# Fitting a minibinder to an exposed strand

A protein strand can offer backbone hydrogen bonds to a partner, but only if the side chains around it also fit. On our target, a thioesterase domain-containing protein from Myxococcota, those surroundings mix greasy surfaces with charges of both signs. All structures and outcomes here are computed from modelled interfaces, not measured.

The target: MPLGMPFRSIQHVYFDDLDALNILHNVRYLLFSERARGELFNALGFRWEDDLATNPDKYHVVAEHQIRYLAPVRGEGELTVEIEPVHLGTSSAILSARVKSMHGDVVHAEGTTRLVRLDPTTNKPCSWSDRFRNAFGPLVRKKA

The starting 73-residue minibinder: DQTYEASARRNGPDRFTLYLRVDIDGRPYQIVFRIKEDDLDLAADRVAKGVGEEPSDEFKEVVRAAIERAKAQ

Modelled complex:
Amino acid sequence: MPLGMPFRSIQHVYFDDLDALNILHNVRYLLFSERARGELFNALGFRWEDDLATNPDKYHVVAEHQIRYLAPVRGEGELTVEIEPVHLGTSSAILSARVKSMHGDVVHAEGTTRLVRLDPTTNKPCSWSDRFRNAFGPLVRKKA
Amino acid sequence: DQTYEASARRNGPDRFTLYLRVDIDGRPYQIVFRIKEDDLDLAADRVAKGVGEEPSDEFKEVVRAAIERAKAQ
């Protein structure tokens, strides 16, 4: 059975994540999403710690973020970050992300991240490995 | 009352990533926590609340054992 979606990462908002108004800095949402994405890739066997020979797909960049801020996070506490693959192309992948309250009753932010795999020799887009396609593809959310 | 398997990876002297895995209707799910260790019992309580479980001694032991194994690596 493929890993169930969405993938959940419980993250803590610390004092230094907050601005002078005791509200979570908007840039921190992207950091939390990046952490959750890395945790998903690790769960699929695509570890950041592995070298390029073992995990060539780690050589990718973020080409685009889209994010909407729906309700501010006030003070320190726990958040649920939900990540779900929504597209897999030849050299690109898109994941959706939602940052929610701990128990999910408030959606604080939502958006997407587009990744592009690069050839480390040329820095041009190149195809994801077959291993990556086989692991990531089955998780892609099907359209209604 | 679901059975959780736990593992952890050490990220620094007092920092860990805890992975909880549970099968629901034959499908595996994984929930990930980042833990800054200063009190493992308190950390285990927070993890239990995060997945909607009671912080029983049994559940706390599952979490604590995973973190201690990661500290030994």
């Amino acid at each position: 059975m493929p890993l169930g979606m969405p993938f959940r990462s419980i993250q803590h908002v610390y004092f230094d994540d907050l601005d002078a108004l005791n509200i979570l800095h908007n840039v921190r949402y992207l950091l939390f999403s990046e952490r959750a994405r890395g945790e998903l890739f690790n769960a699929l066997g695509f570890r950041w710690e592995d070298d390029l020979a073992t995990n060539p797909d780690k050589y990718h960049v973020v080409a685009e973020h889209q994010i909407r801020y729906l309700a501010p996070v006030r003070g320190e506490g726990e958040l649920t970050v939900e990540i779900e693959p929504v597209h897999l192309g030849t050299s690109s992948a898109i994941l959706s992300a939602r940052v929610k309250s701990m128990h999910g009753d408030v959606v604080h932010a939502e958006g997407t991240t587009r990744l592009v795999r690069l050839d480390p020799t040329t820095n041009k887009p190149c195809s994801w490995s077959d291993r990556f396609r086989n692991a990531f593809g089955p998780l892609v959310r099907k359209k209604a | 009352d679901q059975t959780y398997e736990a593992s952890a990876r050490r990220n620094g002297p007092d920092r860990f990533t805890l992975y909880l895995r549970v099968d629901i209707d034959g499908r595996p799910y994984q929930i990930v926590f980042r833990i800054k260790e200063d009190d493992l019992d308190l950390a285990a309580d927070r993890v239990a609340k995060g997945v909607g479980e009671e912080p029983s001694d049994e559940f706390k032991e599952v979490v604590r054992a995973a973190i201690e194994r990661a500290k030994a690596q």

Each design modifies the best so far, the incumbent, and its substitutions carry forward only if it takes the incumbent's place. Residues belong to the binder unless marked as the target's.

## The pairing strand and its neighbours

R27, on strand 3, touches target M1 and G4 and hydrogen-bonds to target P2's backbone. G50, on helix 1, bonds through its backbone to target R8. Does R27→V + G50→D do anything to predicted binding? Yes, it weakens it greatly. No reliable pose emerges, and either substitution could be responsible.

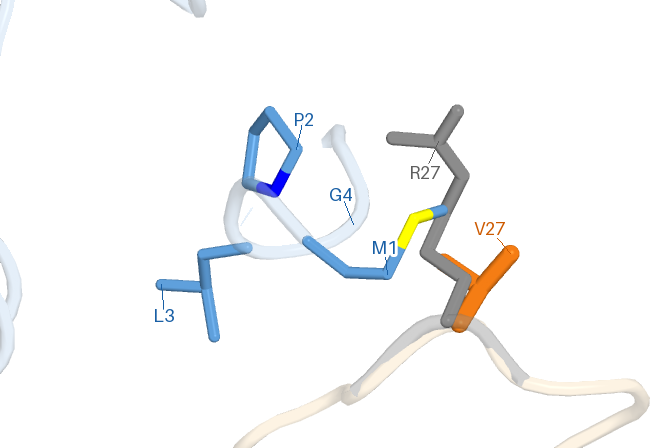
R27→V beside target M1, P2, L3 and G4, with the old side chain gray, the new one orange and target residues blue. Here and below, any dashes link polar atoms that lie close in one sampled model; the text counts only contacts that most of the models share.

Q30, on strand 3, rests against target F7. Does Q30→F leave modelled binding better or worse? Worse. The binder's placement becomes uncertain, so contacts offer no explanation.

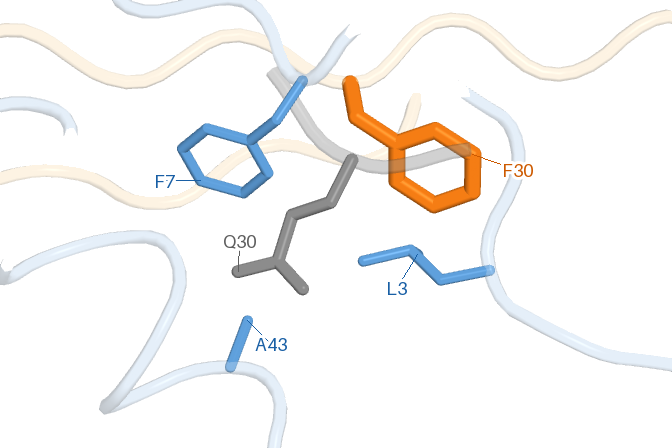
Q30→F, overlaid on the earlier pose, near target L3, F7 and A43.

Further along, V32 touches target F7 and E39 and pairs backbones with target R8 and I10, while F33 leans on target I10. How does V32→A + F33→L affect the computed favourability of binding? It drops sharply. No dependable pose remains, perhaps because trimming both neighbours removes too much packing.

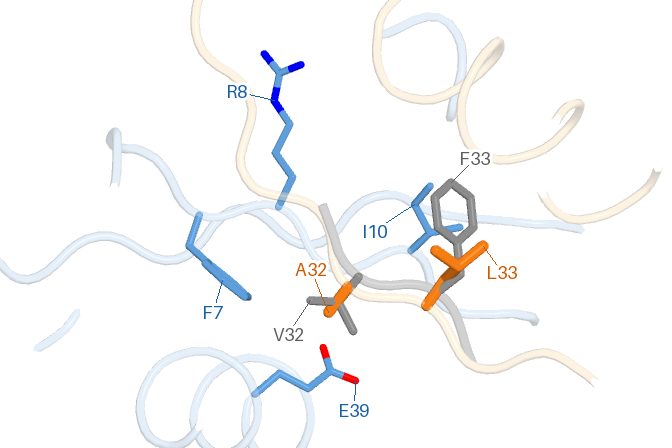
V32→A + F33→L with target F7, R8, I10 and E39.

Y19, on strand 2, grazes target N42. P28, on strand 3, touches target M1 and P2 and pairs backbones with target G4. Is Y19→L + P28→F harmful or helpful to the predicted complex? Very harmful. Docking becomes unclear; losing proline's rigidity may contribute, as may losing the tyrosine.

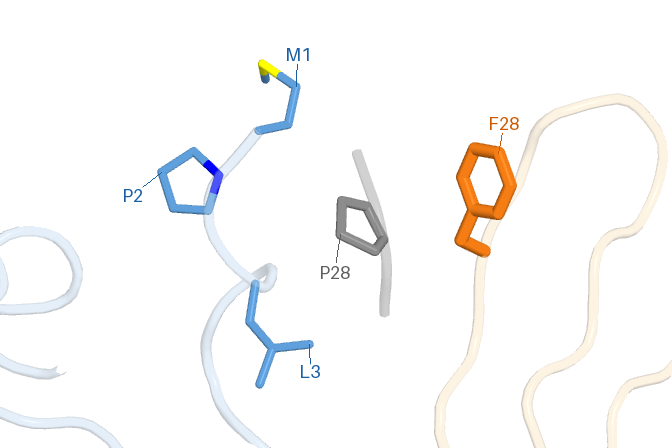
P28→F, overlaid on the earlier pose, near target M1, P2 and L3.

R9, on strand 1, forms a salt bridge with target E49 near target R47, and R27 contacts the target's N-terminal loop. Does R9→G + R27→D change expected binding at all? Yes, it weakens it severely. The model finds no convincing arrangement. Losing the bridge or the loop contacts could explain this.

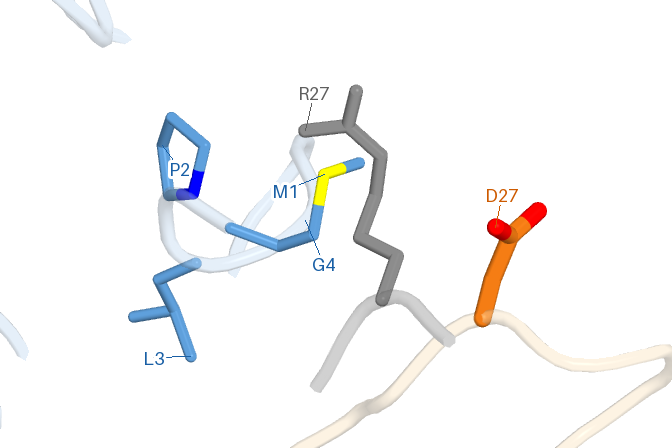
R27→D, overlaid on the earlier pose, beside target M1 through G4.

P28 lies against target M1 and P2, and V32 against target F7 and E39. Is binding predicted to be better or worse with P28→I + V32→A? Worse. The pose is unresolved, possibly because both substitutions fall where the backbones pair.

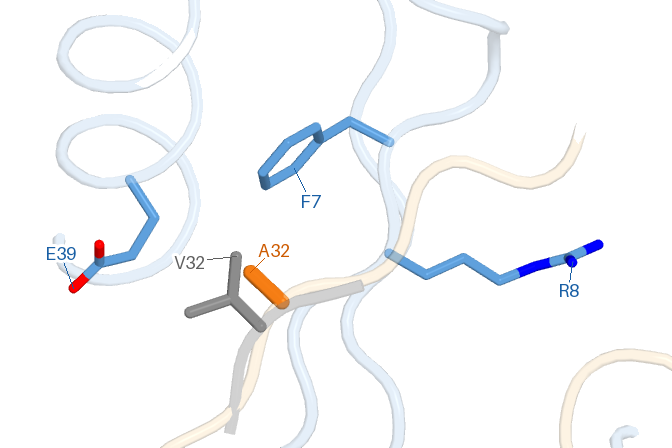
V32→A with target F7, R8 and E39.

R34, on strand 3, bridges to target E39 but presses against positively charged target R35; V32 contacts target F7 and E39. What does V32→A + R34→D do to the modelled favourability of binding? It goes up, and this design becomes the incumbent. A32 keeps valine's contacts, while D34 forms a salt bridge with target R35 and pairs backbones with target I10. R9 also gains a hydrogen bond to target N42. Turning repulsion into attraction plausibly helps, although the two substitutions' effects cannot be separated.

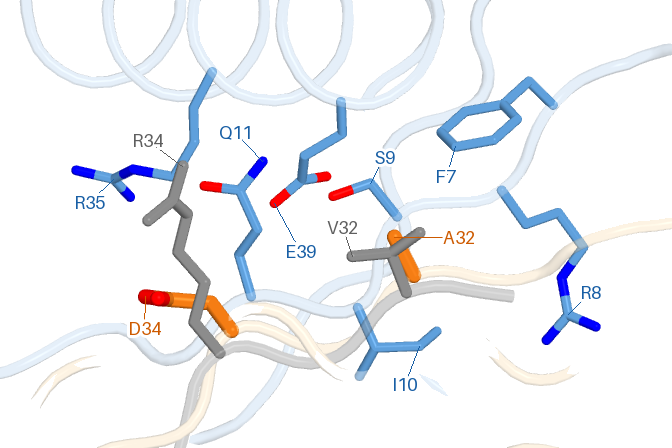
V32→A + R34→D with target F7 through Q11, R35 and E39.

## Around the target's N-terminal loop and I10

Q30 now touches target L3, and F33 still meets target I10. Does Q30→F + F33→Q help or harm the computed complex? It harms it badly. With no trustworthy pose, the cause stays open.

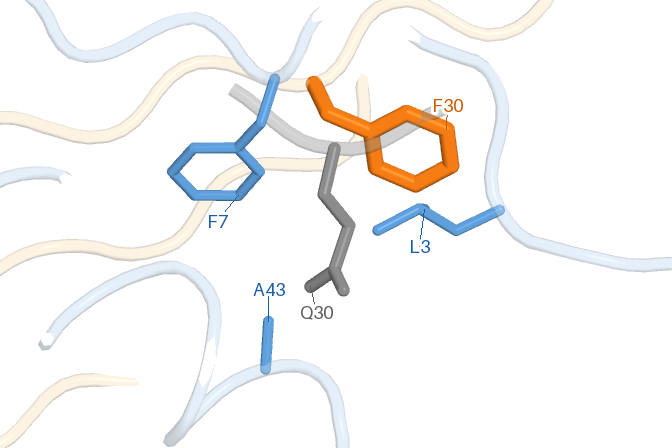
Q30→F, overlaid on the earlier pose, near target L3, F7 and A43.

Q30 sits against target L3, while G50 only brushes target R8 and M102. Does Q30→F + G50→V make any difference to predicted binding? Yes, it strengthens it greatly, and both substitutions carry forward.

The pose shifts. F30 contacts target L3 and G4 and pairs backbones with target R8, and V50 reaches target I10. E5 meets target P2, while S7 and Y19 meet target M1, which R27 releases. Since Q30→F alone hurts the starting design, the ring probably depends on its setting, perhaps on valine's added nonpolar contact.

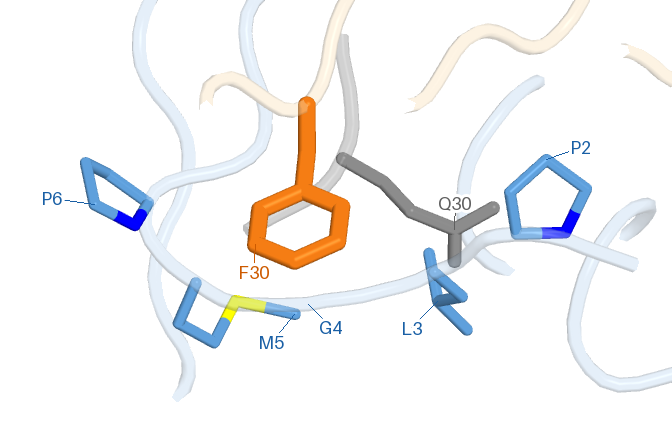
Q30→F, with the two binders superimposed, beside target P2 through P6.

F30 now rests on target L3 and G4, and A32 on target F7. Does F30→D + A32→W leave modelled binding better or worse? Far worse. No clear pose survives. Aspartate may suit the greasy loop poorly, and tryptophan may crowd the paired strands.

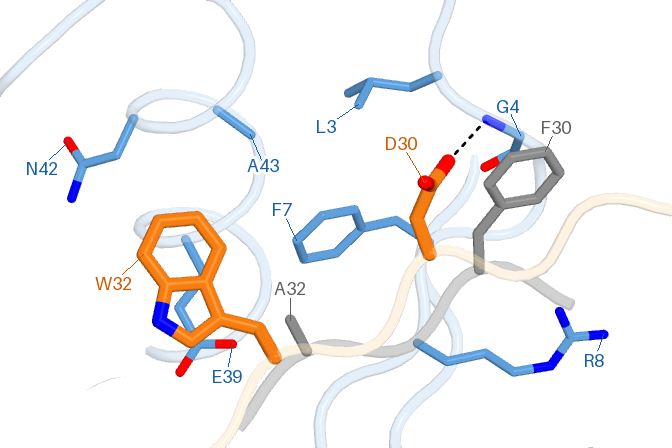
F30→D + A32→W among target L3, G4, F7, R8 and E39.

I31, on strand 3, touches target I10. How does I31→F affect the computed favourability of binding? It is essentially unaffected, so the incumbent stays. F31 contacts target R8 as well as I10, suggesting room for a ring but little reward for one.

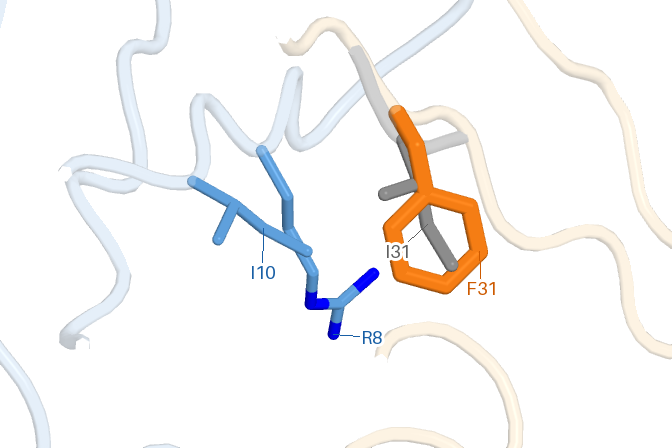
I31→F with target R8 and I10.

K49, on helix 1, lies against target M102 and H103, its backbone hydrogen-bonding to the latter; I31 meets target I10. Is I31→Q + K49→S harmful or helpful to the predicted complex? Very harmful. Placement becomes unreliable, plausibly because both substitutions remove hydrocarbon surface.

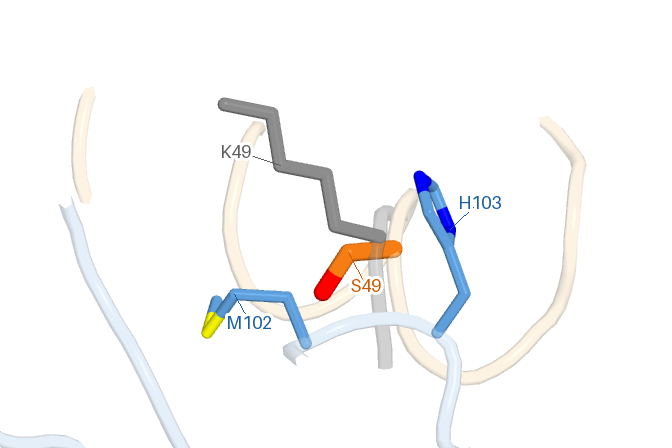
K49→S, overlaid on the earlier pose, near target M102 and H103.

I31 and A32 contact target I10 and F7, respectively. Does I31→L + A32→V do anything to expected binding? Yes, it weakens it sharply, leaving no settled pose. Valine fits the starting design, so either the shifted interface has less room for it or leucine's shape is at fault, though both are guesses.

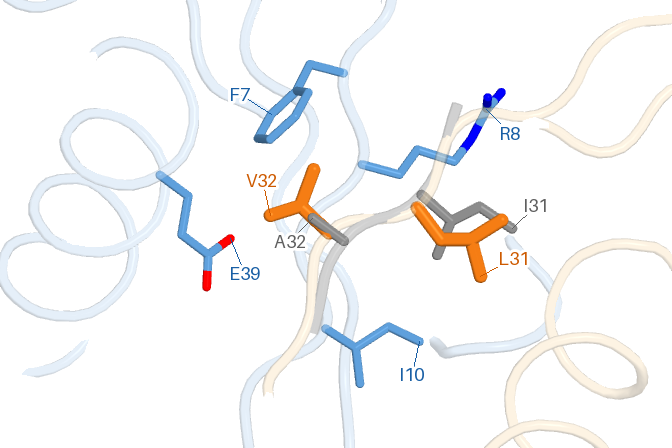
I31→L + A32→V, overlaid on the earlier pose, with target F7, R8, I10 and E39.

F30 touches target L3 and G4, and V50 touches target I10. Is modelled binding better or worse after F30→W + V50→Q? Much worse. The model cannot place the binder reliably; an oversized ring or a polar amide beside isoleucine could be why.

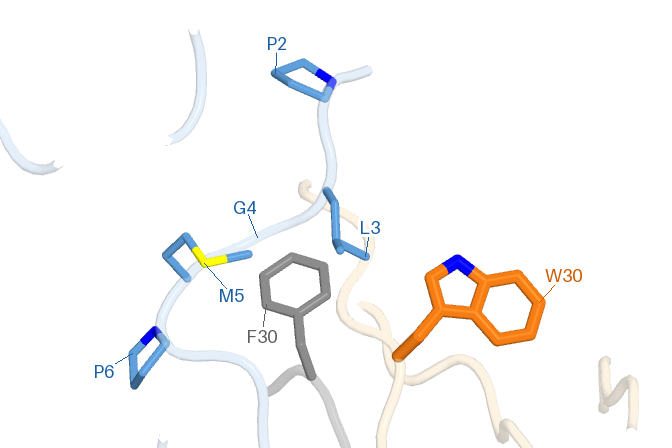
F30→W beside target P2 through P6.

On strand 3, Y29 skims target R8 and F33 leans on target I10. How does the predicted favourability of binding respond to Y29→W + F33→E? It hardly moves, and neither substitution is kept. W29 settles against target R8, and E33 still contacts target I10. Position 33 apparently can do without a ring, at least alongside W29.

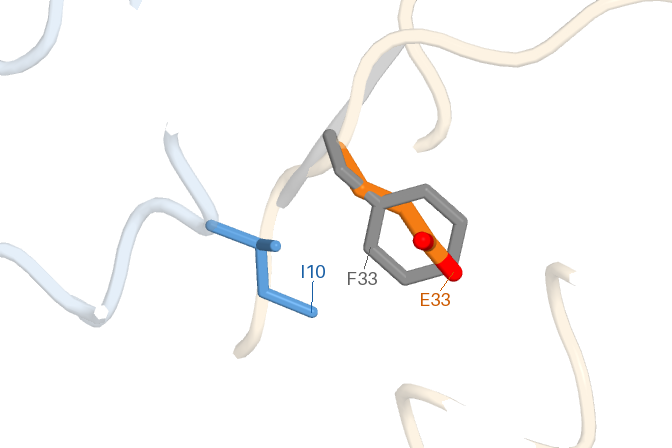
F33→E with target I10.

## The flanks of the strand pair

In the current pose, D34 lies near target E39, another negative charge. Is D34→R harmful or helpful to the computed complex? Helpful, and this design becomes the incumbent. R34 makes no lasting target contact, so relief of repulsion is the likely benefit. Aspartate's earlier partner, target R35, no longer engages it after the shift, which may explain the reversal.

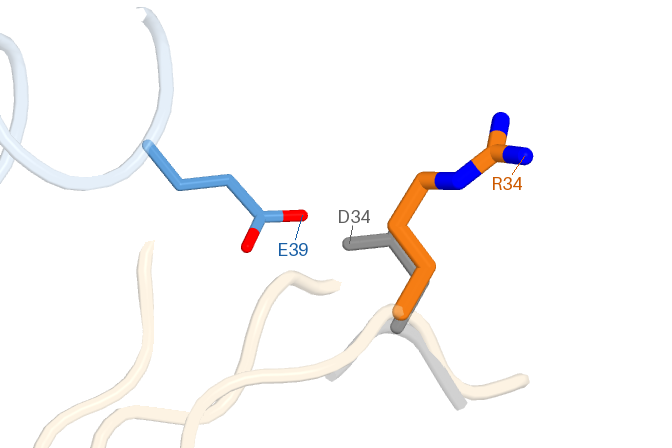
D34→R with target E39.

F30 covers target L3 and G4 and pairs backbones with target R8. Does F30→N alter predicted binding at all? Yes, it weakens it greatly. N30 keeps the pairing and adds a hydrogen bond to target G4's backbone, but loses target L3. S7 and Y19 also lose contacts with the target's N-terminus. The extra bond seems a poor exchange for the ring's packing.

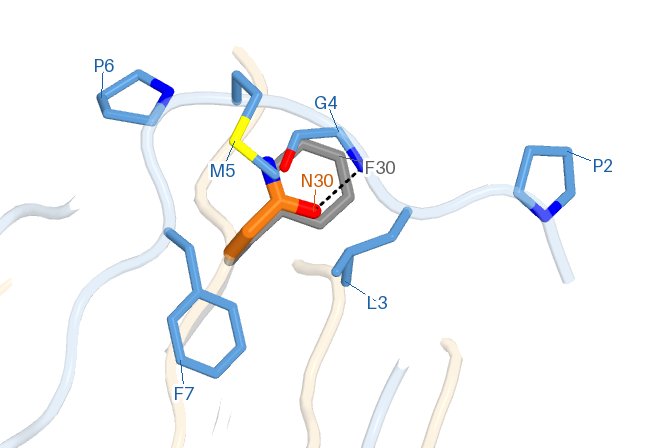
F30→N beside target P2 through F7.

F33 meets target I10, while K49 touches target M102 and bonds through its backbone to target H103. Does F33→I + K49→L leave expected binding better or worse? Far worse. Both packing contacts persist, and R34 gains a salt bridge with target E39, but the bond to target H103 disappears and Y19 leaves target P2. Those losses may reflect a less favourable seating.

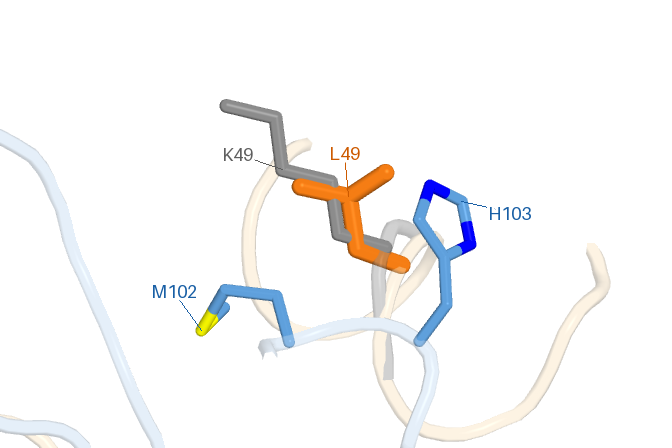
K49→L with target M102 and H103.

S7, on strand 1, touches target M1, and F30 touches target L3 and G4. How does S7→T + F30→N affect the modelled favourability of binding? It goes down. T7 scarcely reaches target M1, N30 again trades target L3 for a hydrogen bond, and Y19 loses target M1 and P2. Reduced loop packing is the likely cost, though the contacts do not explain why the drop is smaller than with F30→N alone.

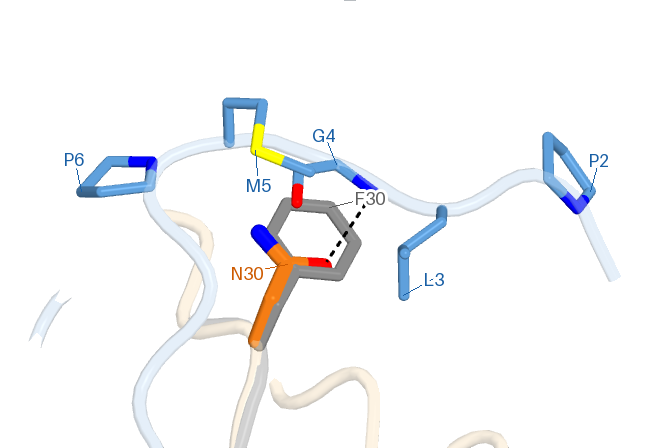
F30→N beside target P2 through P6.

## The whole interface

The best design carries Q30→F + V32→A + G50→V, with position 34 back at arginine. It is predicted to bind far better than the start, through a confidently modelled interface.

Its sequence: DQTYEASARRNGPDRFTLYLRVDIDGRPYFIAFRIKEDDLDLAADRVAKVVGEEPSDEFKEVVRAAIERAKAQ

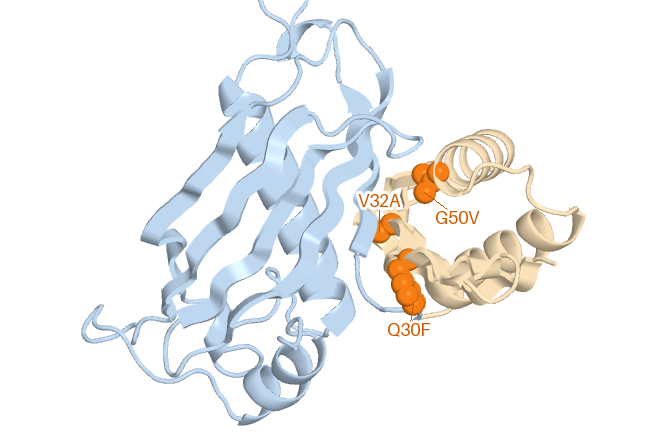
The final complex, with the target pale blue, the binder pale orange and side chains that differ from the start as orange spheres.

The predictions favour a strand whose positions 30 and 32 pair backbones with target R8 and I10. Phenylalanine suits position 30, against target L3 and G4, when accompanied by small alanine at 32, against target F7, and nonpolar valine at 50, against target I10. Positions 31 and 33 also contact target I10 and tolerate some replacements without gain.

Around this core, the favoured design keeps Y19's ring against the target's N-terminus and helix, salt bridges from R9 to target E49 and R46 to target E78, and K49 beside target M102 and H103.

In this pose, the predictions argue against a small polar residue at 30 and a negative charge at 34. More tentatively, because the evidence comes from paired substitutions, they discourage extra bulk at 30 or 32, polar side chains at 31 or 50, and replacing K49.